# Mutating a minibinder against an Acinetobacter defluvii protein

The target is the type I secretion C-terminal target domain-containing protein from Acinetobacter defluvii.

Target sequence: MDGNDIIKSGSGDDLIRGGNGDDVIDAGAGDDLIIAGAGNDQISGGAGHDLLIFELLESFDATGGNGIDTWTDFHVGDVKTDADADMINISALLSGSSTDLKDYISVKDDGQGNTILSIDRDGSADNTTYNPTELLVLQGVTKTDELLDQLINNGQLF

Starting binder: EDYAEVKDEGDYLVVRDKDGKTYRVKKESFFYKSSSKTLKASDVKSIYFFPFFYKGKKKQGLALLTKKGMLLFPLN

Folding the sequences together gives this model.
Amino acid sequence: MDGNDIIKSGSGDDLIRGGNGDDVIDAGAGDDLIIAGAGNDQISGGAGHDLLIFELLESFDATGGNGIDTWTDFHVGDVKTDADADMINISALLSGSSTDLKDYISVKDDGQGNTILSIDRDGSADNTTYNPTELLVLQGVTKTDELLDQLINNGQLF
Amino acid sequence: EDYAEVKDEGDYLVVRDKDGKTYRVKKESFFYKSSSKTLKASDVKSIYFFPFFYKGKKKQGLALLTKKGMLLFPLN
Repeated sequence: MDGNDIIKSGSGDDLIRGGNGDDVIDAGAGDDLIIAGAGNDQISGGAGHDLLIFELLESFDATGGNGIDTWTDFHVGDVKTDADADMINISALLSGSSTDLKDYISVKDDGQGNTILSIDRDGSADNTTYNPTELLVLQGVTKTDELLDQLINNGQLF
Repeated sequence: EDYAEVKDEGDYLVVRDKDGKTYRVKKESFFYKSSSKTLKASDVKSIYFFPFFYKGKKKQGLALLTKKGMLLFPLN
């Protein structure tokens, strides 16, 4: 979908594509798979296990063409035990040789109670073809020293 | 998102992608916990293939959106 869209999916388990443009996506209840696409998108996953997938849209861009998105209600929790725990898939954007996600992903506090995930697509141990860049804002998620490990160990980042 | 043919085969679902490649995924082998141990092919609404890290290697994964929830499987 081109242009800045408002997308509301109903209840149920949905596959949602935002396309190009700065979109507002409300996935609703249920386990949803969200591909926000290009542009700076705002995403609400709602209840259930929701998965945001970053596809490689532009191979030479630092975010892979995905811009910077905001997830307004991301739920931190262990996906195996917490029915509302949400997930982020960034593996399509990674081009380095490291097997440690922490070489590609970092988190920081935005000073306003939110966490920003930044991506270095070829990792700190590889060629510096890509600069670290902001990819996703987790609105309302407090950045702690343990958060990145928490997301990885919870099964929420992969 | 891919066009798919999904069939029951005992303890497995057989998933066929749009290029004709088939995958056998064990119904009790889940990426995360699900109540869907009795999953049937008719429960599957859509599928999506994605890359992910699994045990230190970048692998192919399969998401099944079903009437009983979203299920994630590693593919070999």

All structures and outcomes here are computed predictions, and none comes from an experiment.

## Candidate 1: p.Phe50Lys

With p.Phe50Lys, predicted affinity decreases sharply from the starting design. Binder Phe50, in strand 4, rests against target Phe158. The lysine variant cannot be placed reliably, so its contacts are unknown, but a charge probably suits this hydrophobic spot poorly.

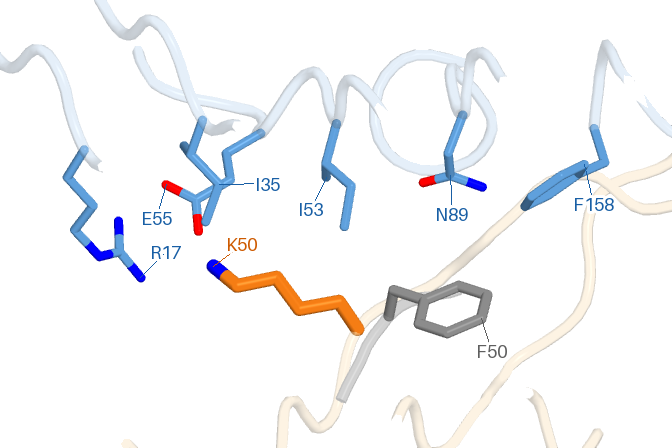
p.Phe50Lys overlaid on the earlier pose, with the old side chain gray, the new one orange and target residues, including Ile53, Asn89 and Phe158, blue. Here and below, any dashes link polar atoms that lie close in one sampled model; the description keeps to bonds found in a majority of the models.

## Candidate 2: p.Tyr48Met/p.Phe52Leu

The pair p.Tyr48Met/p.Phe52Leu leaves predicted affinity about level. In strand 4, Met48 still meets target Ile35 and Ile53 but lacks the tyrosine's contact with Leu33 and hydrogen bond to Glu55. Binder Leu52 keeps the contact with target Phe158. Hydrogen bonds to target Asp13 also vanish, at no evident net cost.

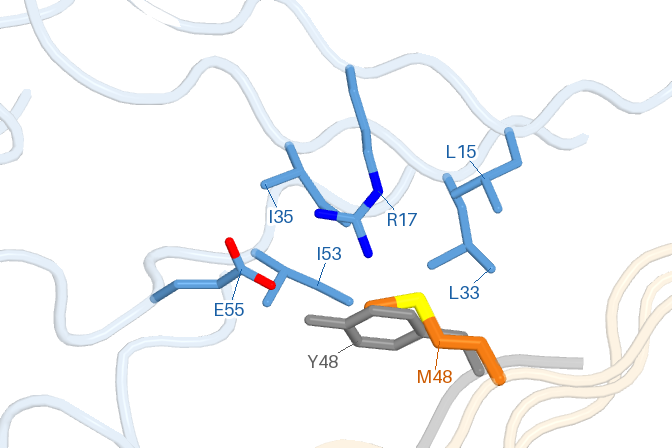
p.Tyr48Met beside target Leu33, Ile35, Ile53 and Glu55.

## Candidate 3: p.Tyr32Leu

In silico, p.Tyr32Leu roughly ties with the current lead. Leucine in this binder loop reaches target His49, Val79 and Met87 just as tyrosine does, suggesting that the aromatic ring is dispensable.

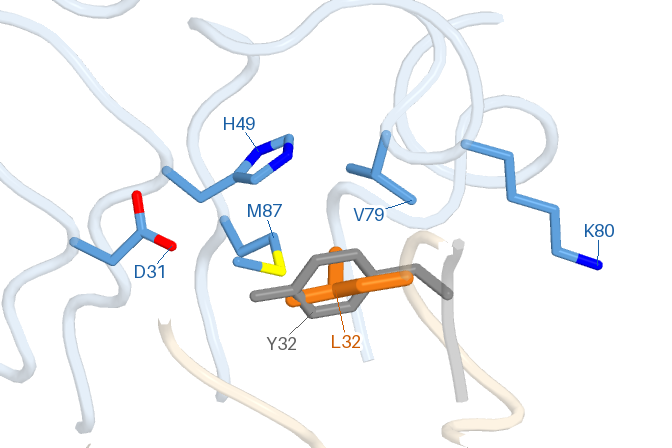
p.Tyr32Leu with target His49, Val79 and Met87.

## Candidate 4: p.Leu65Arg/p.Lys68Pro

The modelled interaction gets weaker with p.Leu65Arg/p.Lys68Pro. Leu65, in binder strand 5, lies against target Asp14, Leu15 and Leu33, whereas arginine reaches only Asp13 and Asp14. In the following loop, Pro68 gives up the lysine's faint contact with target Asp13, and binder Gly69 loses its backbone hydrogen bond there. Lost hydrophobic packing or a constrained loop could be responsible.

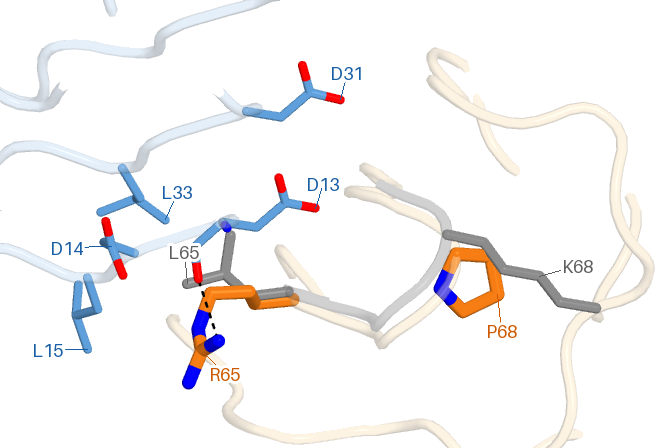
p.Leu65Arg/p.Lys68Pro near target Asp13, Asp14, Leu15 and Leu33.

## Candidate 5: p.Lys58Tyr

Predicted affinity hardly moves with p.Lys58Tyr. The strand 5 lysine hydrogen-bonds to the backbone of target Ser91 and Leu94. Tyrosine keeps the Leu94 bond and leans on that residue while leaving Ser91, apparently an even trade.

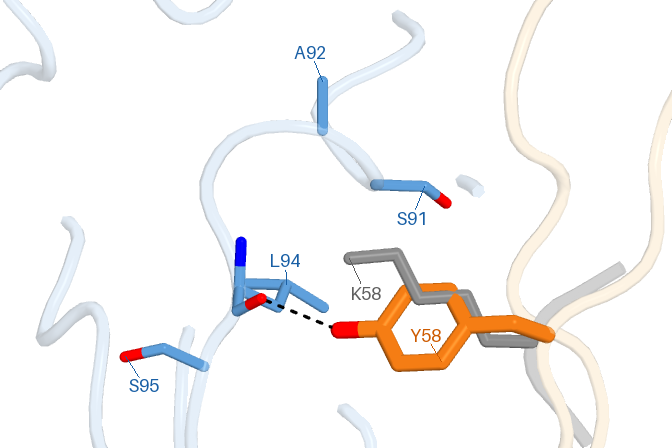
p.Lys58Tyr alongside target Ser91 and Leu94.

## Candidate 6: p.Phe53His

The mutation p.Phe53His comes out ahead in the prediction and becomes the current lead. Phe53, in strand 4, bonds through its backbone to target Ser91 and sits against Leu94 and Leu101. Histidine preserves all this, adds a side-chain hydrogen bond to Ser91, and fits against Ser91 and Thr99.

Binder Gly56 also gains a backbone hydrogen bond to target Thr99, although binder Lys58 loses its bonds to the target backbone. A ring that can both pack and hydrogen-bond plausibly suits this mix of leucines and hydroxyl groups.

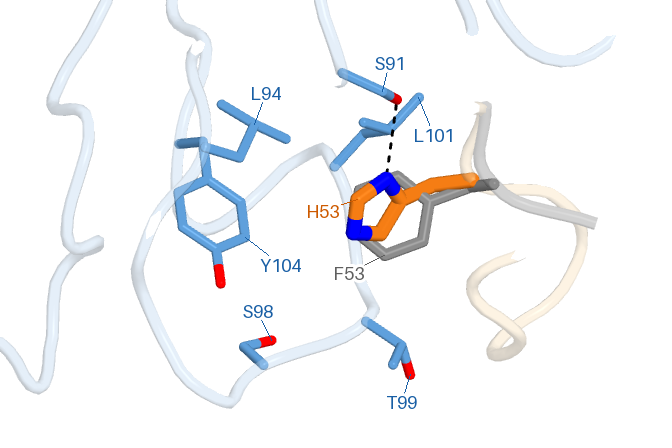
p.Phe53His among target Ser91, Leu94, Thr99 and Leu101.

## Candidate 7: p.Tyr32Leu/p.Tyr48Phe/p.Leu72Trp

Together, p.Tyr32Leu/p.Tyr48Phe/p.Leu72Trp underperform the current lead by a wide margin in silico. Binder Leu32 now has no stable contact, and Phe48 loses target Leu15 and the hydrogen bond to Glu55. In strand 6, Trp72 presses on target Phe158, where leucine only grazes Leu51, Met87 and Phe158. Earlier mutations at 32 and 48 are tolerated, so the bulky tryptophan is a suspect, but it is not tested alone.

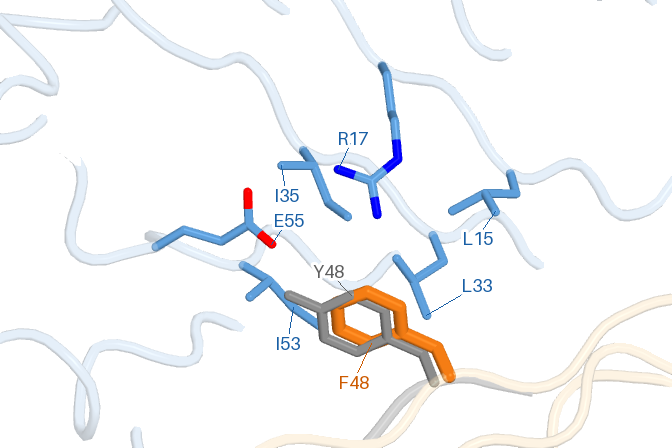
p.Tyr48Phe facing target Leu15, Leu33, Ile35, Ile53 and Glu55.

## Candidate 8: p.Tyr23Phe

The prediction is essentially unchanged by p.Tyr23Phe. Neither ring at this strand 3 position makes lasting contact with the target, so the hydroxyl probably contributes little to the interface.

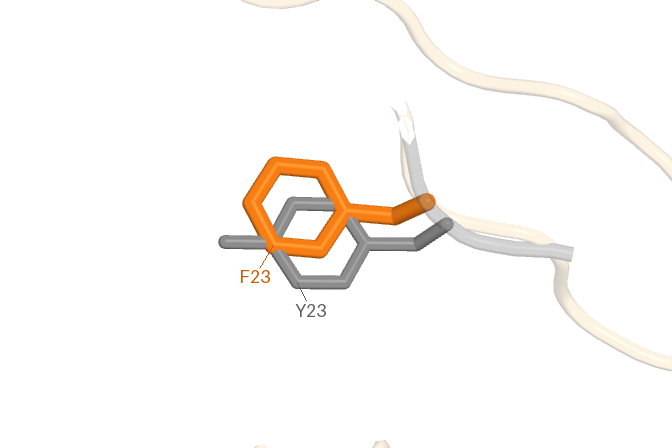
p.Tyr23Phe, with no target residue near enough to draw.

## Candidate 9: p.Gly69Tyr

With p.Gly69Tyr, the modelled interaction is about as strong as before. This strand 6 residue hydrogen-bonds to target Asp13 through its backbone, which tyrosine can also do. The ring adds no contact of its own.

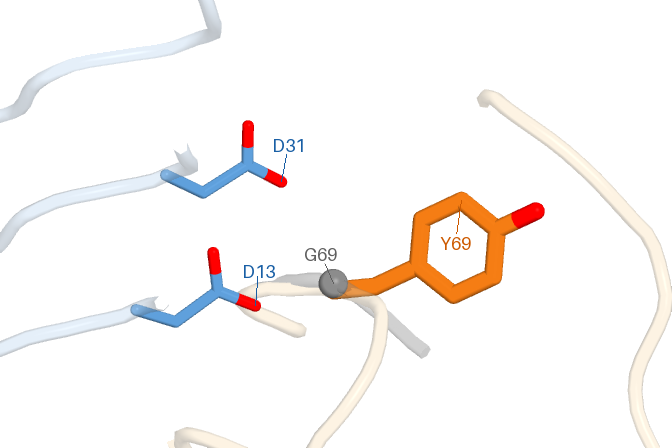
p.Gly69Tyr next to target Asp13 and Asp31.

## Candidate 10: p.Tyr32Trp/p.Met70Asn

The combination p.Tyr32Trp/p.Met70Asn comes out behind in the prediction. Binder Trp32 retains target His49, Val79 and Met87. Met70, in strand 6, makes a backbone hydrogen bond to target Asp31 and nestles against Leu33 and Leu51, while asparagine merely brushes Asp13 in a shifted pose. Losing that hydrophobic anchor is the likelier cause, though the mutations are not separated.

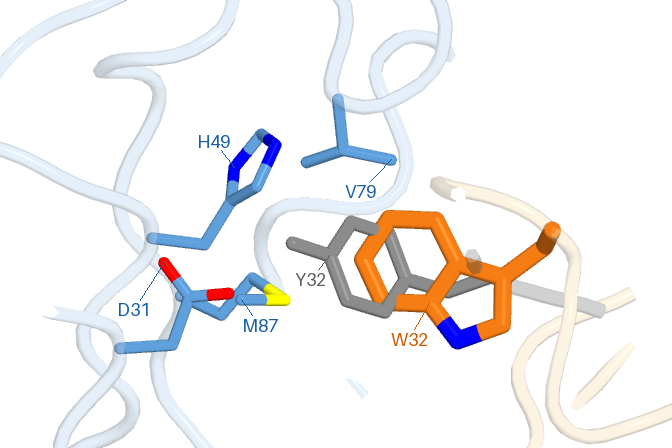
p.Tyr32Trp beside target His49, Val79 and Met87.

## Candidate 11: p.Pro51Gln/p.His53Ser/p.Gly56Asn

Predicted affinity decreases with p.Pro51Gln/p.His53Ser/p.Gly56Asn. Strand 4 keeps its backbone hydrogen bonds to target Asn89 and Ser91. However, Gln51 loses the proline's fit against target Ser91 and Ala92, and Ser53 loses the histidine's packing and side-chain bond. Loop residue Asn56 no longer bonds to target Thr99. The blame cannot be divided, but the strand's backbone bonds seem to need supporting contacts.

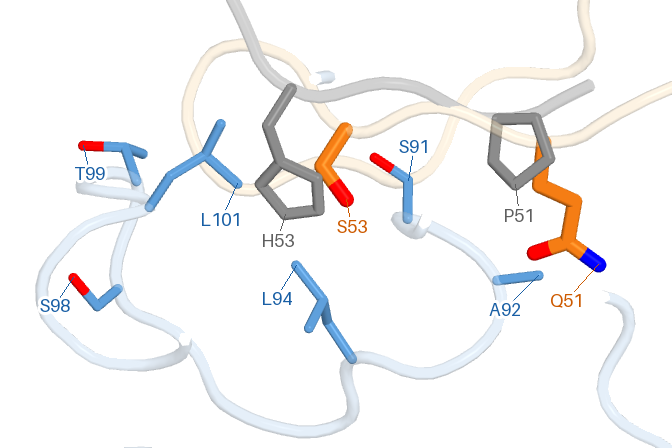
p.Pro51Gln/p.His53Ser with target Ser91, Ala92, Leu94, Thr99 and Leu101.

## Candidate 12: p.Arg24Lys/p.Tyr32Asn/p.Phe52Val

In silico, p.Arg24Lys/p.Tyr32Asn/p.Phe52Val outperforms the current lead, and all three mutations are carried forward. Binder position 24 stays off the interface, Val52 still meets target Phe158, and Asn32 keeps only target Met87.

The gains appear next door: binder Lys33 forms a salt bridge with target Asp31 and contacts His49, while binder Ser34 bonds to the backbone of target Lys80. A smaller residue at 32 may let the loop settle differently, although no candidate isolates this.

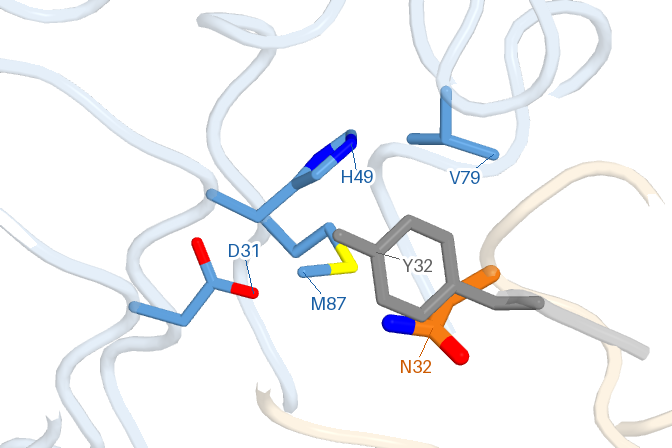
p.Tyr32Asn near target Asp31, His49, Val79 and Met87.

## Candidate 13: p.Met70Arg

On its own, p.Met70Arg makes the modelled interaction weaker. Methionine's contacts with target Asp31, Asp32, Leu33 and Leu51 give way to a salt bridge with Asp13. The binder shifts, and its Lys33 loses the bridge to target Asp31. The new charge pair apparently does not repay these losses.

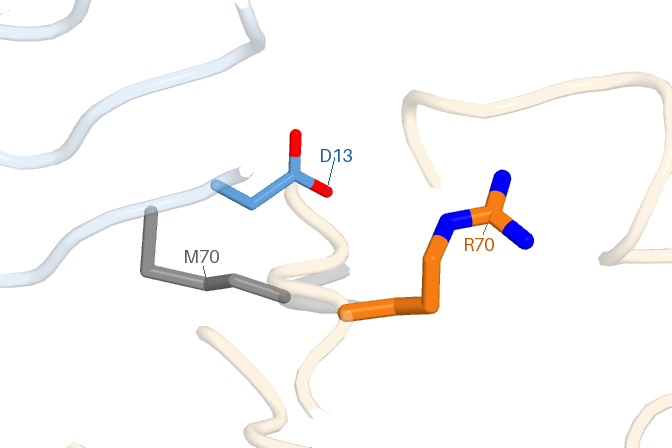
p.Met70Arg and target Asp13, with the old binder overlaid on the new pose.

## Candidate 14: p.Phe30Ser/p.Leu64Ile/p.Met70Arg

The set p.Phe30Ser/p.Leu64Ile/p.Met70Arg finishes about even with the current lead in the prediction. Before and after, binder loop position 30 only skims target Lys80, and strand 5 position 64 has no persistent contact. Arg70 again loses the methionine's contacts.

In the shifted pose, binder Asn32 hydrogen-bonds to target Asp31 and binder Lys33 pairs with target Asp13. This may compensate, but the contacts do not explain how the companion mutations bring it about.

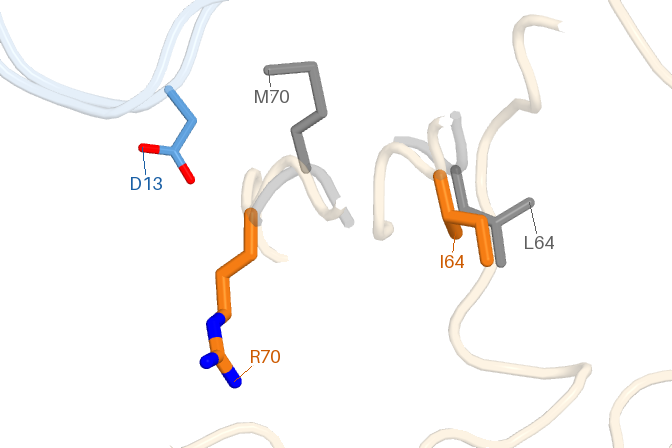
p.Leu64Ile/p.Met70Arg and target Asp13, with the old binder superimposed on the new pose.

## Candidate 15: p.Thr38Ser/p.Val52Tyr

Predicted affinity increases with p.Thr38Ser/p.Val52Tyr, making this the current lead. Binder loop position 38 has no consistent target contact either way. Tyr52, like valine, lies against target Phe158, perhaps offering it a broader surface.

Elsewhere, binder Lys45 regains its bond to the backbone of target Asp13 and binder Leu65 returns to target Leu33, while other contacts lapse, including binder Phe31 with target Phe158. The contacts alone do not settle the cause.

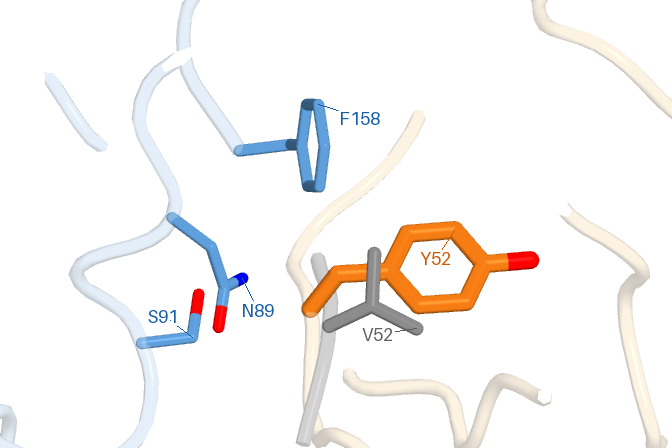
p.Val52Tyr with target Asn89, Ser91 and Phe158.

## Candidate 16: p.Met70Arg

Applied to the current lead, p.Met70Arg comes out far behind in the prediction. Arginine again trades the backbone bond to target Asp31 and the hydrophobic contacts for a salt bridge with target Asp13. Binder Leu65 and Leu72 also lose target Leu33 and Phe158, respectively. The cost of replacing methionine seems to depend on how the surrounding interface adjusts.

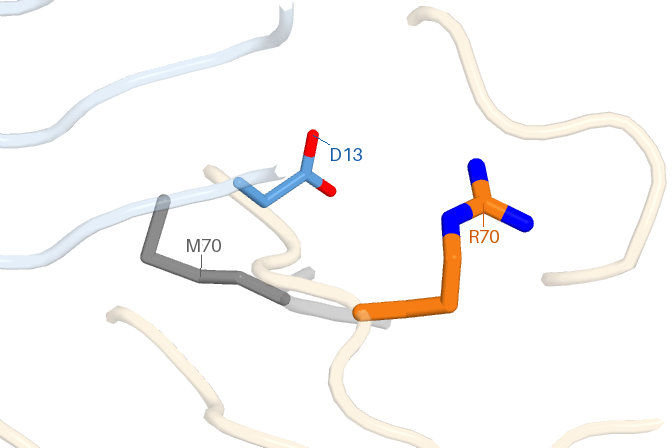
p.Met70Arg beside target Asp13, with the old binder placed on the new pose.

## The final design and what this target wants

Candidate 15 is the best overall. It carries p.Arg24Lys/p.Tyr32Asn/p.Thr38Ser/p.Phe52Tyr/p.Phe53His and far outperforms the starting design in silico, with a confidently predicted interface.

Final binder: EDYAEVKDEGDYLVVRDKDGKTYKVKKESFFNKSSSKSLKASDVKSIYFFPYHYKGKKKQGLALLTKKGMLLFPLN

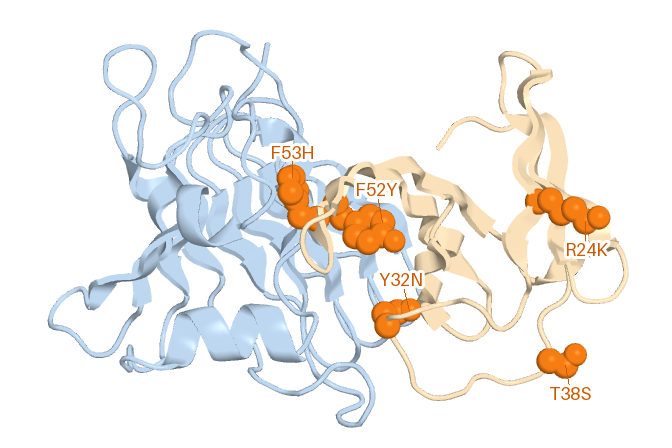
The final complex, with the target pale blue, the binder pale orange and side chains that differ from the start as orange spheres.

The predictions favor an interface built around binder strand 4. Position 48 offers a sizeable nonpolar surface to target Ile35 and Ile53, and Phe50 covers target Phe158. Position 52 accepts several side chains against Phe158, with tyrosine in the best design. Binder Pro51 and His53 combine backbone hydrogen bonds with close packing around target Ser91, and histidine is the only gain traced to a single mutation.

Although the target is acidic, the predictions favor hydrophobic Leu65 and Met70 on the binder, over target Leu15, Leu33 and Leu51. Polar contacts fit the binder's 32–34 loop, where Lys33 reaches target Asp31. They argue against lysine at binder position 50 and, in most backgrounds tried, a polar or charged residue at 70. Arg65 and Trp72 deserve caution, though each is tested only alongside other mutations.